The target was a DUF3592 domain-containing protein from an Acidobacteriota bacterium, possibly a single domain of it.

Target sequence: MQKSFFRRLVDKILRRNSEDEYRKWLLRYGRVVEGRVIDADDESLNTTTIYYCYHISNVRYESSQLLTPEQGLHRAKYFPGAAVSVRFDPRYPGRAVVE

Starting binder sequence: DAAAAGGGGEEARERRRRLRRRRSARAARRRRKRELEKLLLKLKRAFRAQKKQGELTEEDKELFRLTYRKLMRQIRRLSNQ

Here is the predicted structure of the unmutated complex.
């Protein structure tokens, strides 16, 4: 029996929500490296994007992250030059999150 | 300082790079938000169409509530607060 358009759409949406689960997975099982904040963009009081870099096997990676609400409560920690803990996927080292 | 505040060329390049990164990230976030809003609209329409046909199960209703909440959470996180 063929799935309805509604059910196909639900499946698509739920697959996209697995990105939150991937962050959780990286925080628990990802490998850790020290990184540095390059820039912090405070677009509003509760919205901050950080830009950071890290090195794995002499390769430099740059990435960005919108701070989670919990991280935003401590956003002063993420100033340019600050050291940050970076969790990355060893198979895809450019896929990372900041603790 | 005289002469462009000591190294104005390097500082100007760094500022341009910073602005490019910020602009790119903000544009990407706006695009993702619009995509999610369109997806939410599609979800509502599909649900209403299935309701009109009298083919909604209890599972369908629960899936609608779950996916609606998840989409709204994502849209909210991409919006400035």

The site had two parts. A target helix offered the hydrophobic side chains of Phe5, Phe6, Leu9, Val10, Ile13 and Leu14, with Arg7 alongside, while the target's strands offered acidic Asp39, Asp41 and Glu43 near Tyr51. The 81-residue minibinder met the strands with arginines from its first helix, and covered the hydrophobic patch with the later part of that helix and with its second helix.

All structures and binding effects described here were computed, and none was observed in an experiment. Each mutant was made from the best design so far and compared with it. Residues belong to the binder unless identified as the target's.

## Mutant 1: Arg22Gln/Leu63Val

Arg22 formed salt bridges with target Asp39 and Asp41, hydrogen-bonded to the backbone of target Ala40 and lay against target Tyr51. Leu63 touched target Arg7 and Val10.

The pair of mutations was predicted to be harmful. No reliable complex emerged, so the reason is uncertain, but removing a charge from the acidic patch and shortening a hydrophobic side chain could each have contributed.

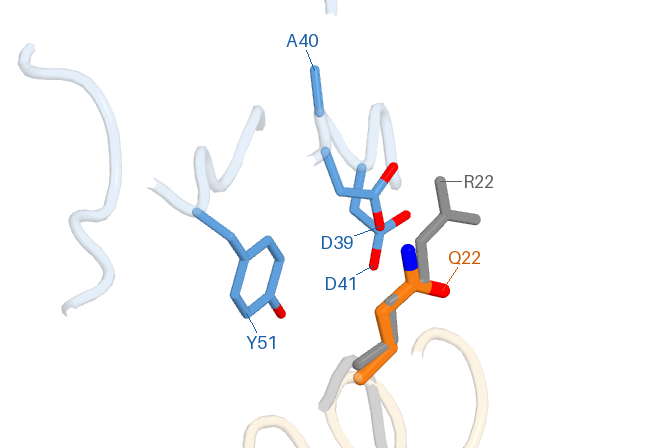
Arg22Gln is laid onto the earlier pose near target Asp39, Ala40, Asp41 and Tyr51, with the old side chain gray, the new one orange and target residues blue. The close-ups each come from a single predicted structure, whose polar contacts are dashed; the description keeps to bonds found in a majority of the models.

## Mutant 2: Ala2Asn

Ala2 lay in the loop at the amino terminus and had no lasting contact with the target.

This change was predicted to be harmless, but it brought no gain and was not kept. Asn2 found no steady partner either, which probably explains the indifference.

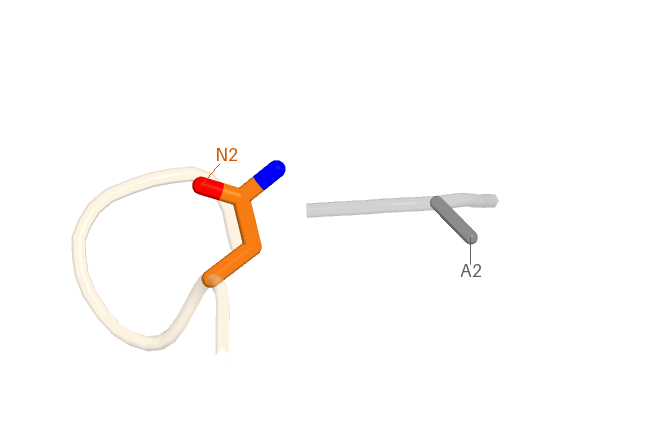
Ala2Asn is shown with the old binder laid onto the new pose and no target residue near enough to draw.

## Mutant 3: Leu43Val/Asp60Tyr

Leu43, in the first helix, rested on target Phe6 and Leu9. Asp60, in the second, touched the same phenylalanine and paired with target Arg7.

Together the mutations were predicted to be harmful, and the binder could not be placed with confidence. Valine has less reach than leucine and tyrosine cannot form the salt bridge, so either might have been responsible.

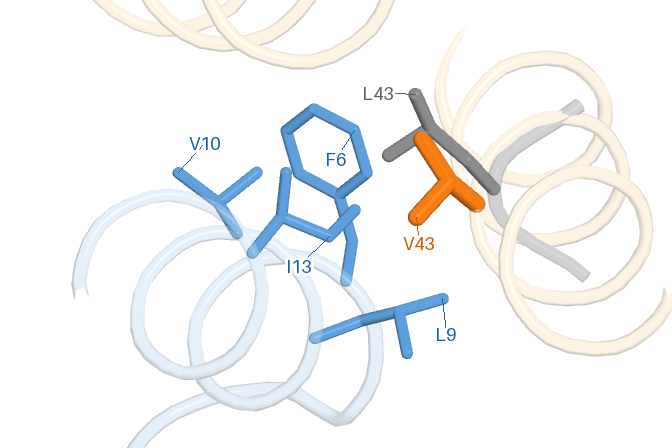
Leu43Val is overlaid on the earlier pose beside target Phe6, Leu9, Val10 and Ile13.

## Mutant 4: Leu71Tyr

Leu71, in the second helix, made a hydrophobic contact with target Ile13.

Tyrosine was predicted to be harmful here. The binding geometry became uncertain, but a plausible inference is that a larger, rigid ring with a polar tip fitted poorly into space that suited leucine.

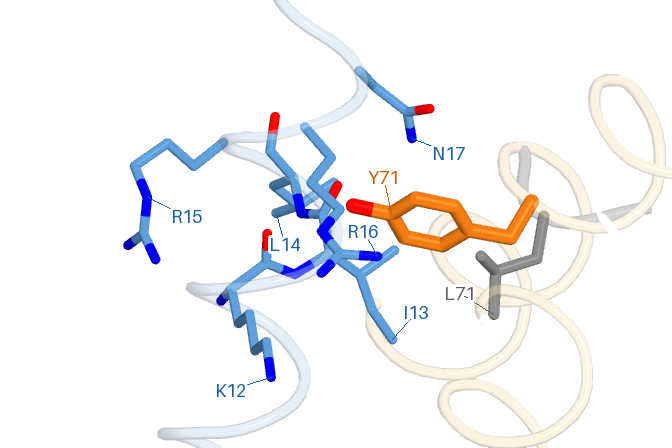
Leu71Tyr is overlaid on the earlier pose beside target residues Lys12 through Asn17.

## Mutant 5: Ala25Ser

The methyl group of Ala25, in the first helix, sat against target Tyr51.

The prediction was that serine would be harmless, with no advantage, and the starting design was retained. The pose shifted, and Ser25 held no steady contact. Arg18 and Arg22 lost their contacts with target Asp39, and Arg21 left target Tyr51, suggesting that this end of the interface tolerated some rearrangement.

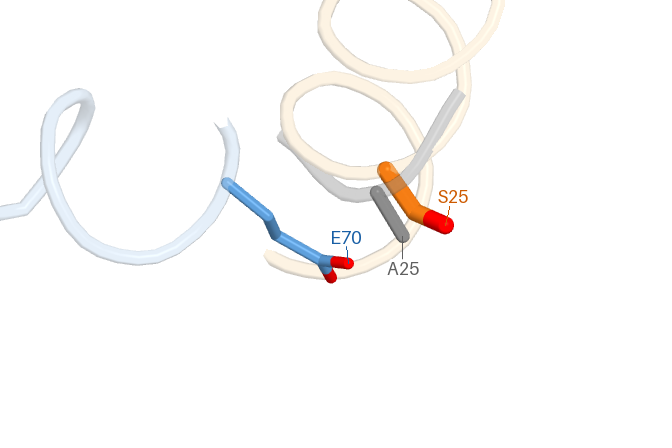
Ala25Ser appears near target Glu70, with the old binder laid onto the new pose.

## Mutant 6: Thr67Ala/Gln81Tyr

Thr67, in the second helix, lay against target Ile13. Gln81, the last residue of the chain, only grazed target Thr47.

This combination was predicted to be very helpful, and it became the best design so far. Ala67 touched both Val10 and Ile13 of the target, and Tyr81 reached target Pro69. Lys70 gained a hydrogen bond to the backbone of target Leu14 and Gln74 met target Ser18, although Gln50 lost its hydrogen bond to target Ser4.

Alanine is smaller than threonine, lacks its hydroxyl and favors helices, so it may have let the second helix settle against the hydrophobic patch. Neither mutation was tested alone, however, and the credit cannot be divided.

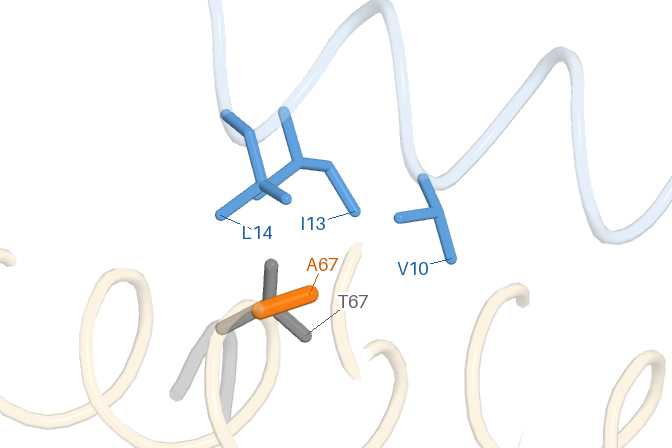
Thr67Ala is shown with target Val10, Ile13 and Leu14.

## Mutant 7: Arg32Lys/Gln74Leu

Arg32, in the first helix, formed a salt bridge with target Glu19, while Gln74, in the second, touched target Ser18.

These substitutions were predicted to be harmful. Lys32 kept the salt bridge and Leu74 still touched the serine, so the contacts did not explain the result.

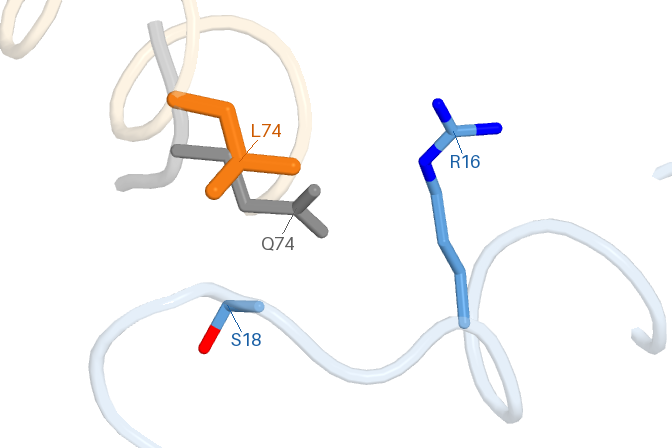
Gln74Leu is shown with target Arg16 and Ser18.

## Mutant 8: Lys70Gly/Asn80Leu

Lys70 donated hydrogen bonds to the backbone of target Ile13, Leu14 and Arg16, where the target's helix ended. Asn80, in the terminal loop, hydrogen-bonded to target Ser44 and Thr47.

Replacing both was predicted to be very harmful and left no dependable pose. Lysine suits the exposed carbonyls at the end of a helix, and neither new side chain could form hydrogen bonds. Glycine may also have loosened the binder's second helix.

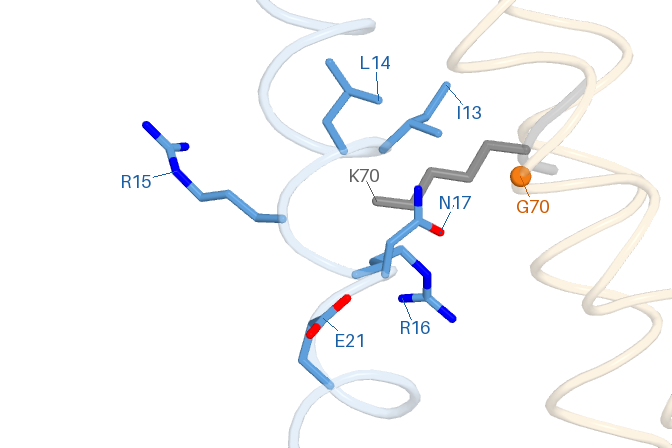
Lys70Gly is shown with target Ile13 through Asn17 and Glu21.

## Mutant 9: Leu39Arg/Asp60Asn

Leu39, in the first helix, covered target Ile13. Asp60 touched target Phe6 and balanced the charge of target Arg7.

The predicted effect was very harmful. Arg39 had no stable partner, and Asn60 kept the phenylalanine contact without the salt bridge. Leu66 gained a contact with target Leu14, but Lys70 lost its bond to that residue, and Arg21 and Arg22 lost some packing on the strands. Adding charge at the hydrophobic patch and removing an ion pair may both have mattered.

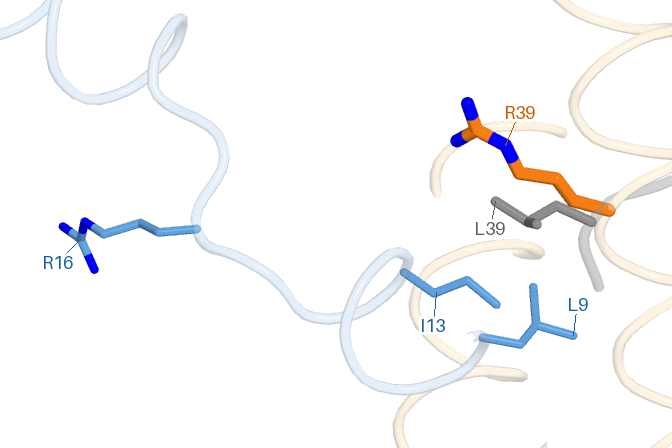
Leu39Arg is shown with target Leu9, Ile13 and Arg16.

## Mutant 10: Arg22Gln/Asp60Tyr

Arg22 paired with target Asp39 and Asp41 on the strands, and Asp60 with target Arg7 on the helix.

The double mutation was predicted to be very harmful, and no trustworthy complex was obtained. It removed complementary charges from both parts of the site, a likely cause, although the bulk of tyrosine could also have interfered.

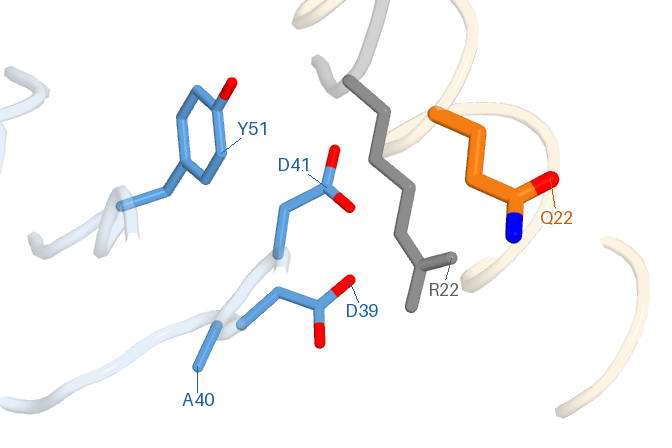
Arg22Gln is shown with target Asp39, Ala40, Asp41 and Tyr51.

## Mutant 11: Gln74Glu

Gln74 rested against Ser18 in a loop of the target.

Glutamate was predicted to be helpful, and it joined Ala67 and Tyr81 in the best design so far. Glu74 kept the serine contact and added a salt bridge to target Arg16. Lys70 also came to lie against that arginine, while Leu43 lost touch with target Phe6. Because glutamate and glutamine have nearly the same shape, the new charge pair was the likeliest source of the gain.

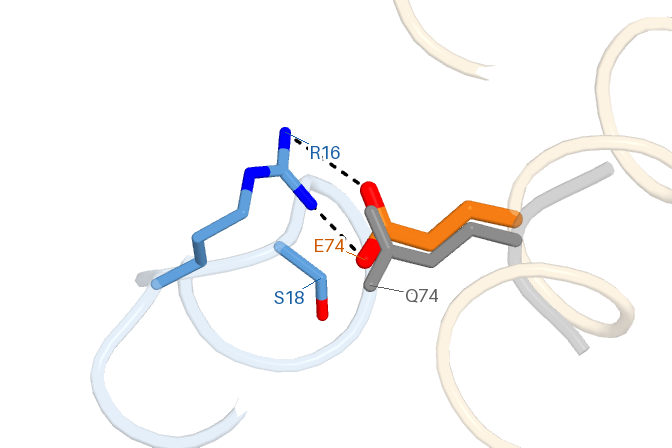
Gln74Glu is shown with target Arg16 and Ser18.

## Mutant 12: Gly8Ser/Leu36Ala

Both positions lay in the first helix, where Gly8 had no steady target contact and Leu36 just brushed target Arg16.

Changing them was predicted to be harmful. Their own contacts stayed much the same, but Leu39 moved from target Ile13 to target Arg16, and Lys42 left target Phe5 and Leu9. Although Leu43 regained target Phe6, poorer coverage of the hydrophobic patch may have been the cost.

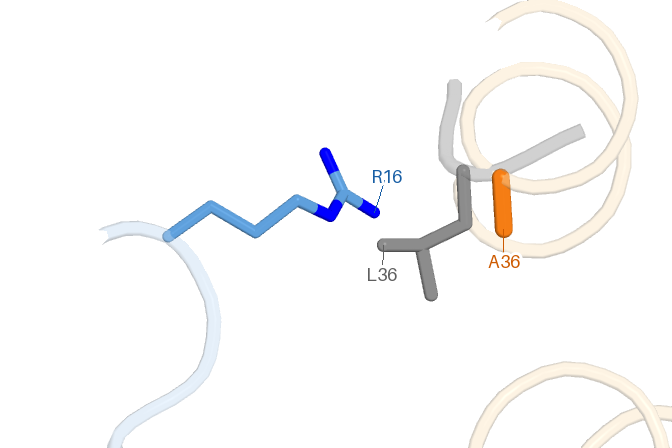
Leu36Ala is shown with target Arg16.

## Mutant 13: Leu63Met/Tyr81Phe

Leu63 lay against target Arg7 and Val10. Tyr81 by now made only glancing contact with target Ser44 and Thr47.

These conservative mutations were predicted to be harmless but no better, and were not carried forward. Met63 kept the same partners, and Phe81 skimmed target Ser44, Asn46 and Thr47. Methionine apparently could stand in for leucine, and the tyrosine hydroxyl seemed dispensable.

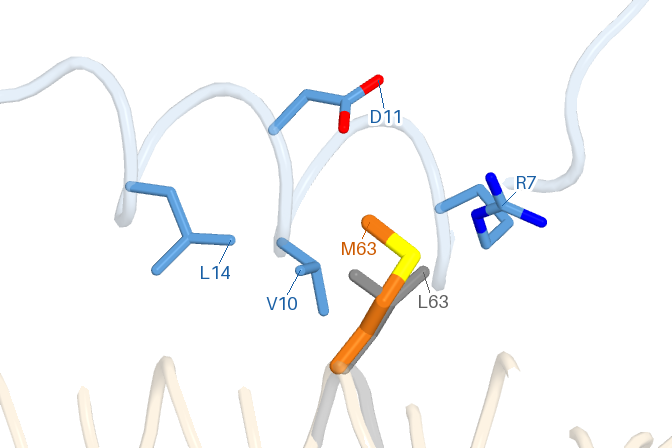
Leu63Met is shown with target Arg7, Val10, Asp11 and Leu14.

## Mutant 14: Leu36Glu

Leu36 lay at the edge of contact with target Arg16.

An acid at this position was predicted to be harmful. Glu36 formed a salt bridge with that arginine, but Glu74 lost its own, and the bridges from Arg32 to target Glu19 and from Lys70 to target Glu21 also disappeared. Added packing by Leu43 and Lys70 evidently did not compensate. The new glutamate probably competed for a partner that was already engaged.

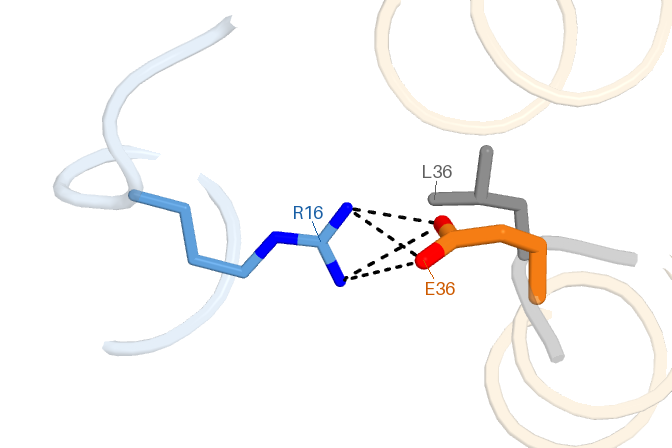
Leu36Glu is shown with target Arg16.

## Mutant 15: Ala67Met/Leu71Val

Ala67 fitted against target Val10 and Ile13, and Leu71, one turn along the helix, shared the isoleucine.

This pair was predicted to be very harmful, with no well-defined binding arrangement. Methionine may have crowded a close approach between helices, while the shorter, beta-branched valine may have packed less well than leucine.

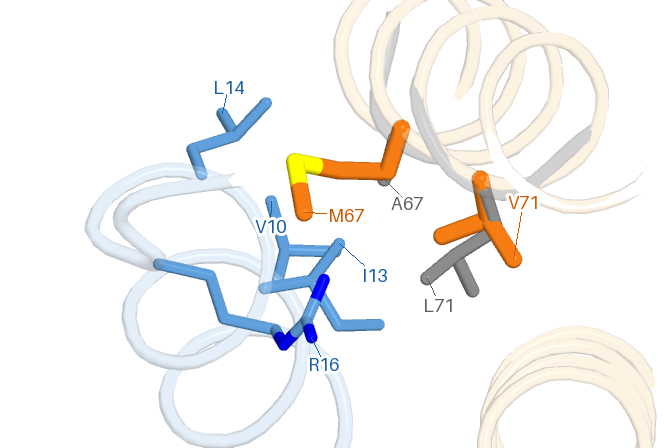
Ala67Met/Leu71Val is overlaid on the earlier pose beside target Val10, Ile13, Leu14 and Arg16.

## Mutant 16: Phe64Met

Phe64, in the second helix, leaned on target Phe6.

Methionine was predicted to be harmless, though without a benefit it was not adopted. Met64 kept the contact, Leu43 rejoined target Phe6, and Arg77 gained packing and a backbone hydrogen bond at target Leu66. Position 64 thus seemed to work with a nonpolar side chain whether or not it was aromatic.

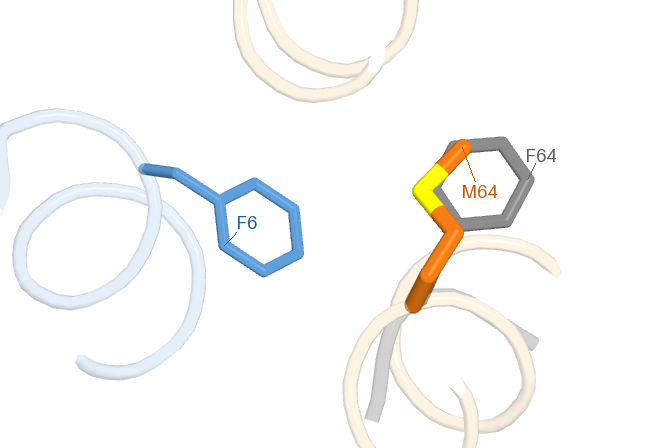
Phe64Met is shown with target Phe6.

## Mutant 17: Leu43Ile/Tyr81Arg

Leu43 sat against target Leu9 and Ile13, while Tyr81 lightly touched target Ser44 and Thr47.

A very harmful effect was predicted, and the binder's placement became unreliable. Branching near the backbone at position 43 might have disturbed the packing, or another arginine might have been unfavorable in an already basic binder.

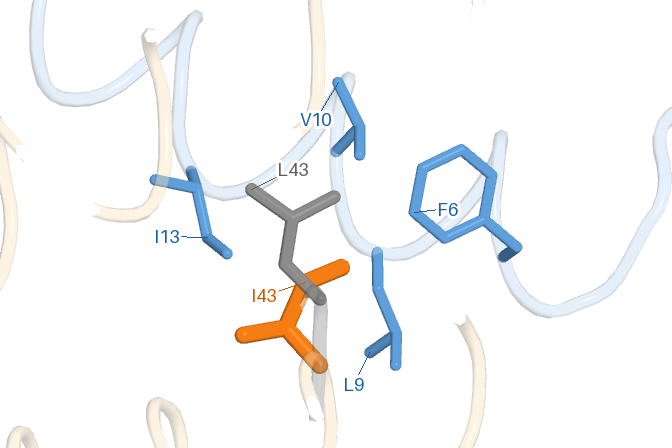
Leu43Ile is shown with target Phe6, Leu9, Val10 and Ile13.

## Mutant 18: Leu66Phe/Lys70Met

Leu66 scarcely reached target Leu14. Lys70 hydrogen-bonded to the backbone of target Ile13, Leu14 and Arg16, and formed a salt bridge with target Glu21.

The two mutations were predicted to be very harmful, and no convincing pose was found. Methionine lacks the ammonium group behind those polar interactions, which offers a likely reason, although the bulkier Phe66 could share the blame.

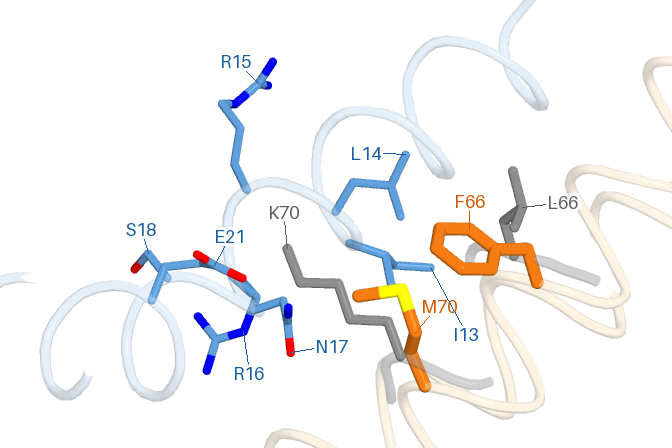
Leu66Phe/Lys70Met is shown with target Ile13 through Ser18 and Glu21.

## The resulting design

The best design overall was mutant 11, which carried Thr67Ala/Gln74Glu/Gln81Tyr and was predicted to be far better than the start, with a confidently modelled interface.

Final binder sequence: DAAAAGGGGEEARERRRRLRRRRSARAARRRRKRELEKLLLKLKRAFRAQKKQGELTEEDKELFRLAYRKLMREIRRLSNY

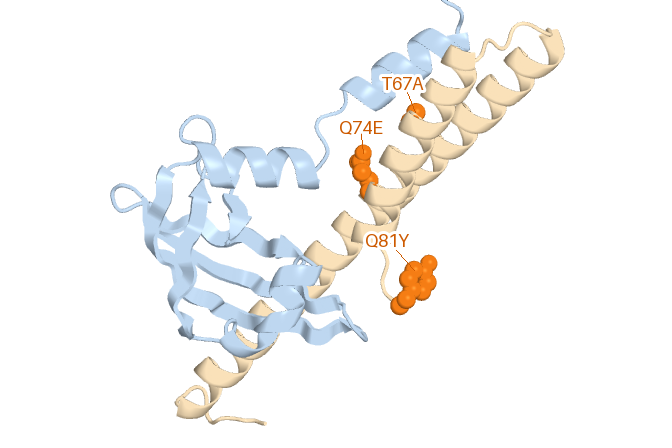
The whole final complex is shown with the target pale blue, the binder pale orange and the side chains of Thr67Ala/Gln74Glu/Gln81Tyr as orange spheres.

Against the target's helix, the predictions favored a nonpolar face built from Leu39, Leu43, Ala46, Phe47, Leu63, Phe64, Ala67 and Leu71. Methionine was tolerated at 63 and 64. A small residue at 67 and an aromatic one at 81 were favored as a pair.

Around that face, the predictions favored complementary charges: Asp60 for target Arg7, Glu74 for target Arg16, and Lys70 for the end of the target's helix and target Glu21. Arg22, Arg26 and Arg29 met the acidic strands, while Arg32 and Arg77 paired with target Glu19 and Asp20. Among these, only Glu74 had its benefit isolated by a single mutation.

The predictions argued most directly against tyrosine at 71 and a competing acid at 36. With less certainty, since the mutations came in pairs, they also disfavored removing the charges at 22, 60 or 70, placing a charge at 39, introducing beta-branched residues at 43, 63 or 71, and adding bulk at 67.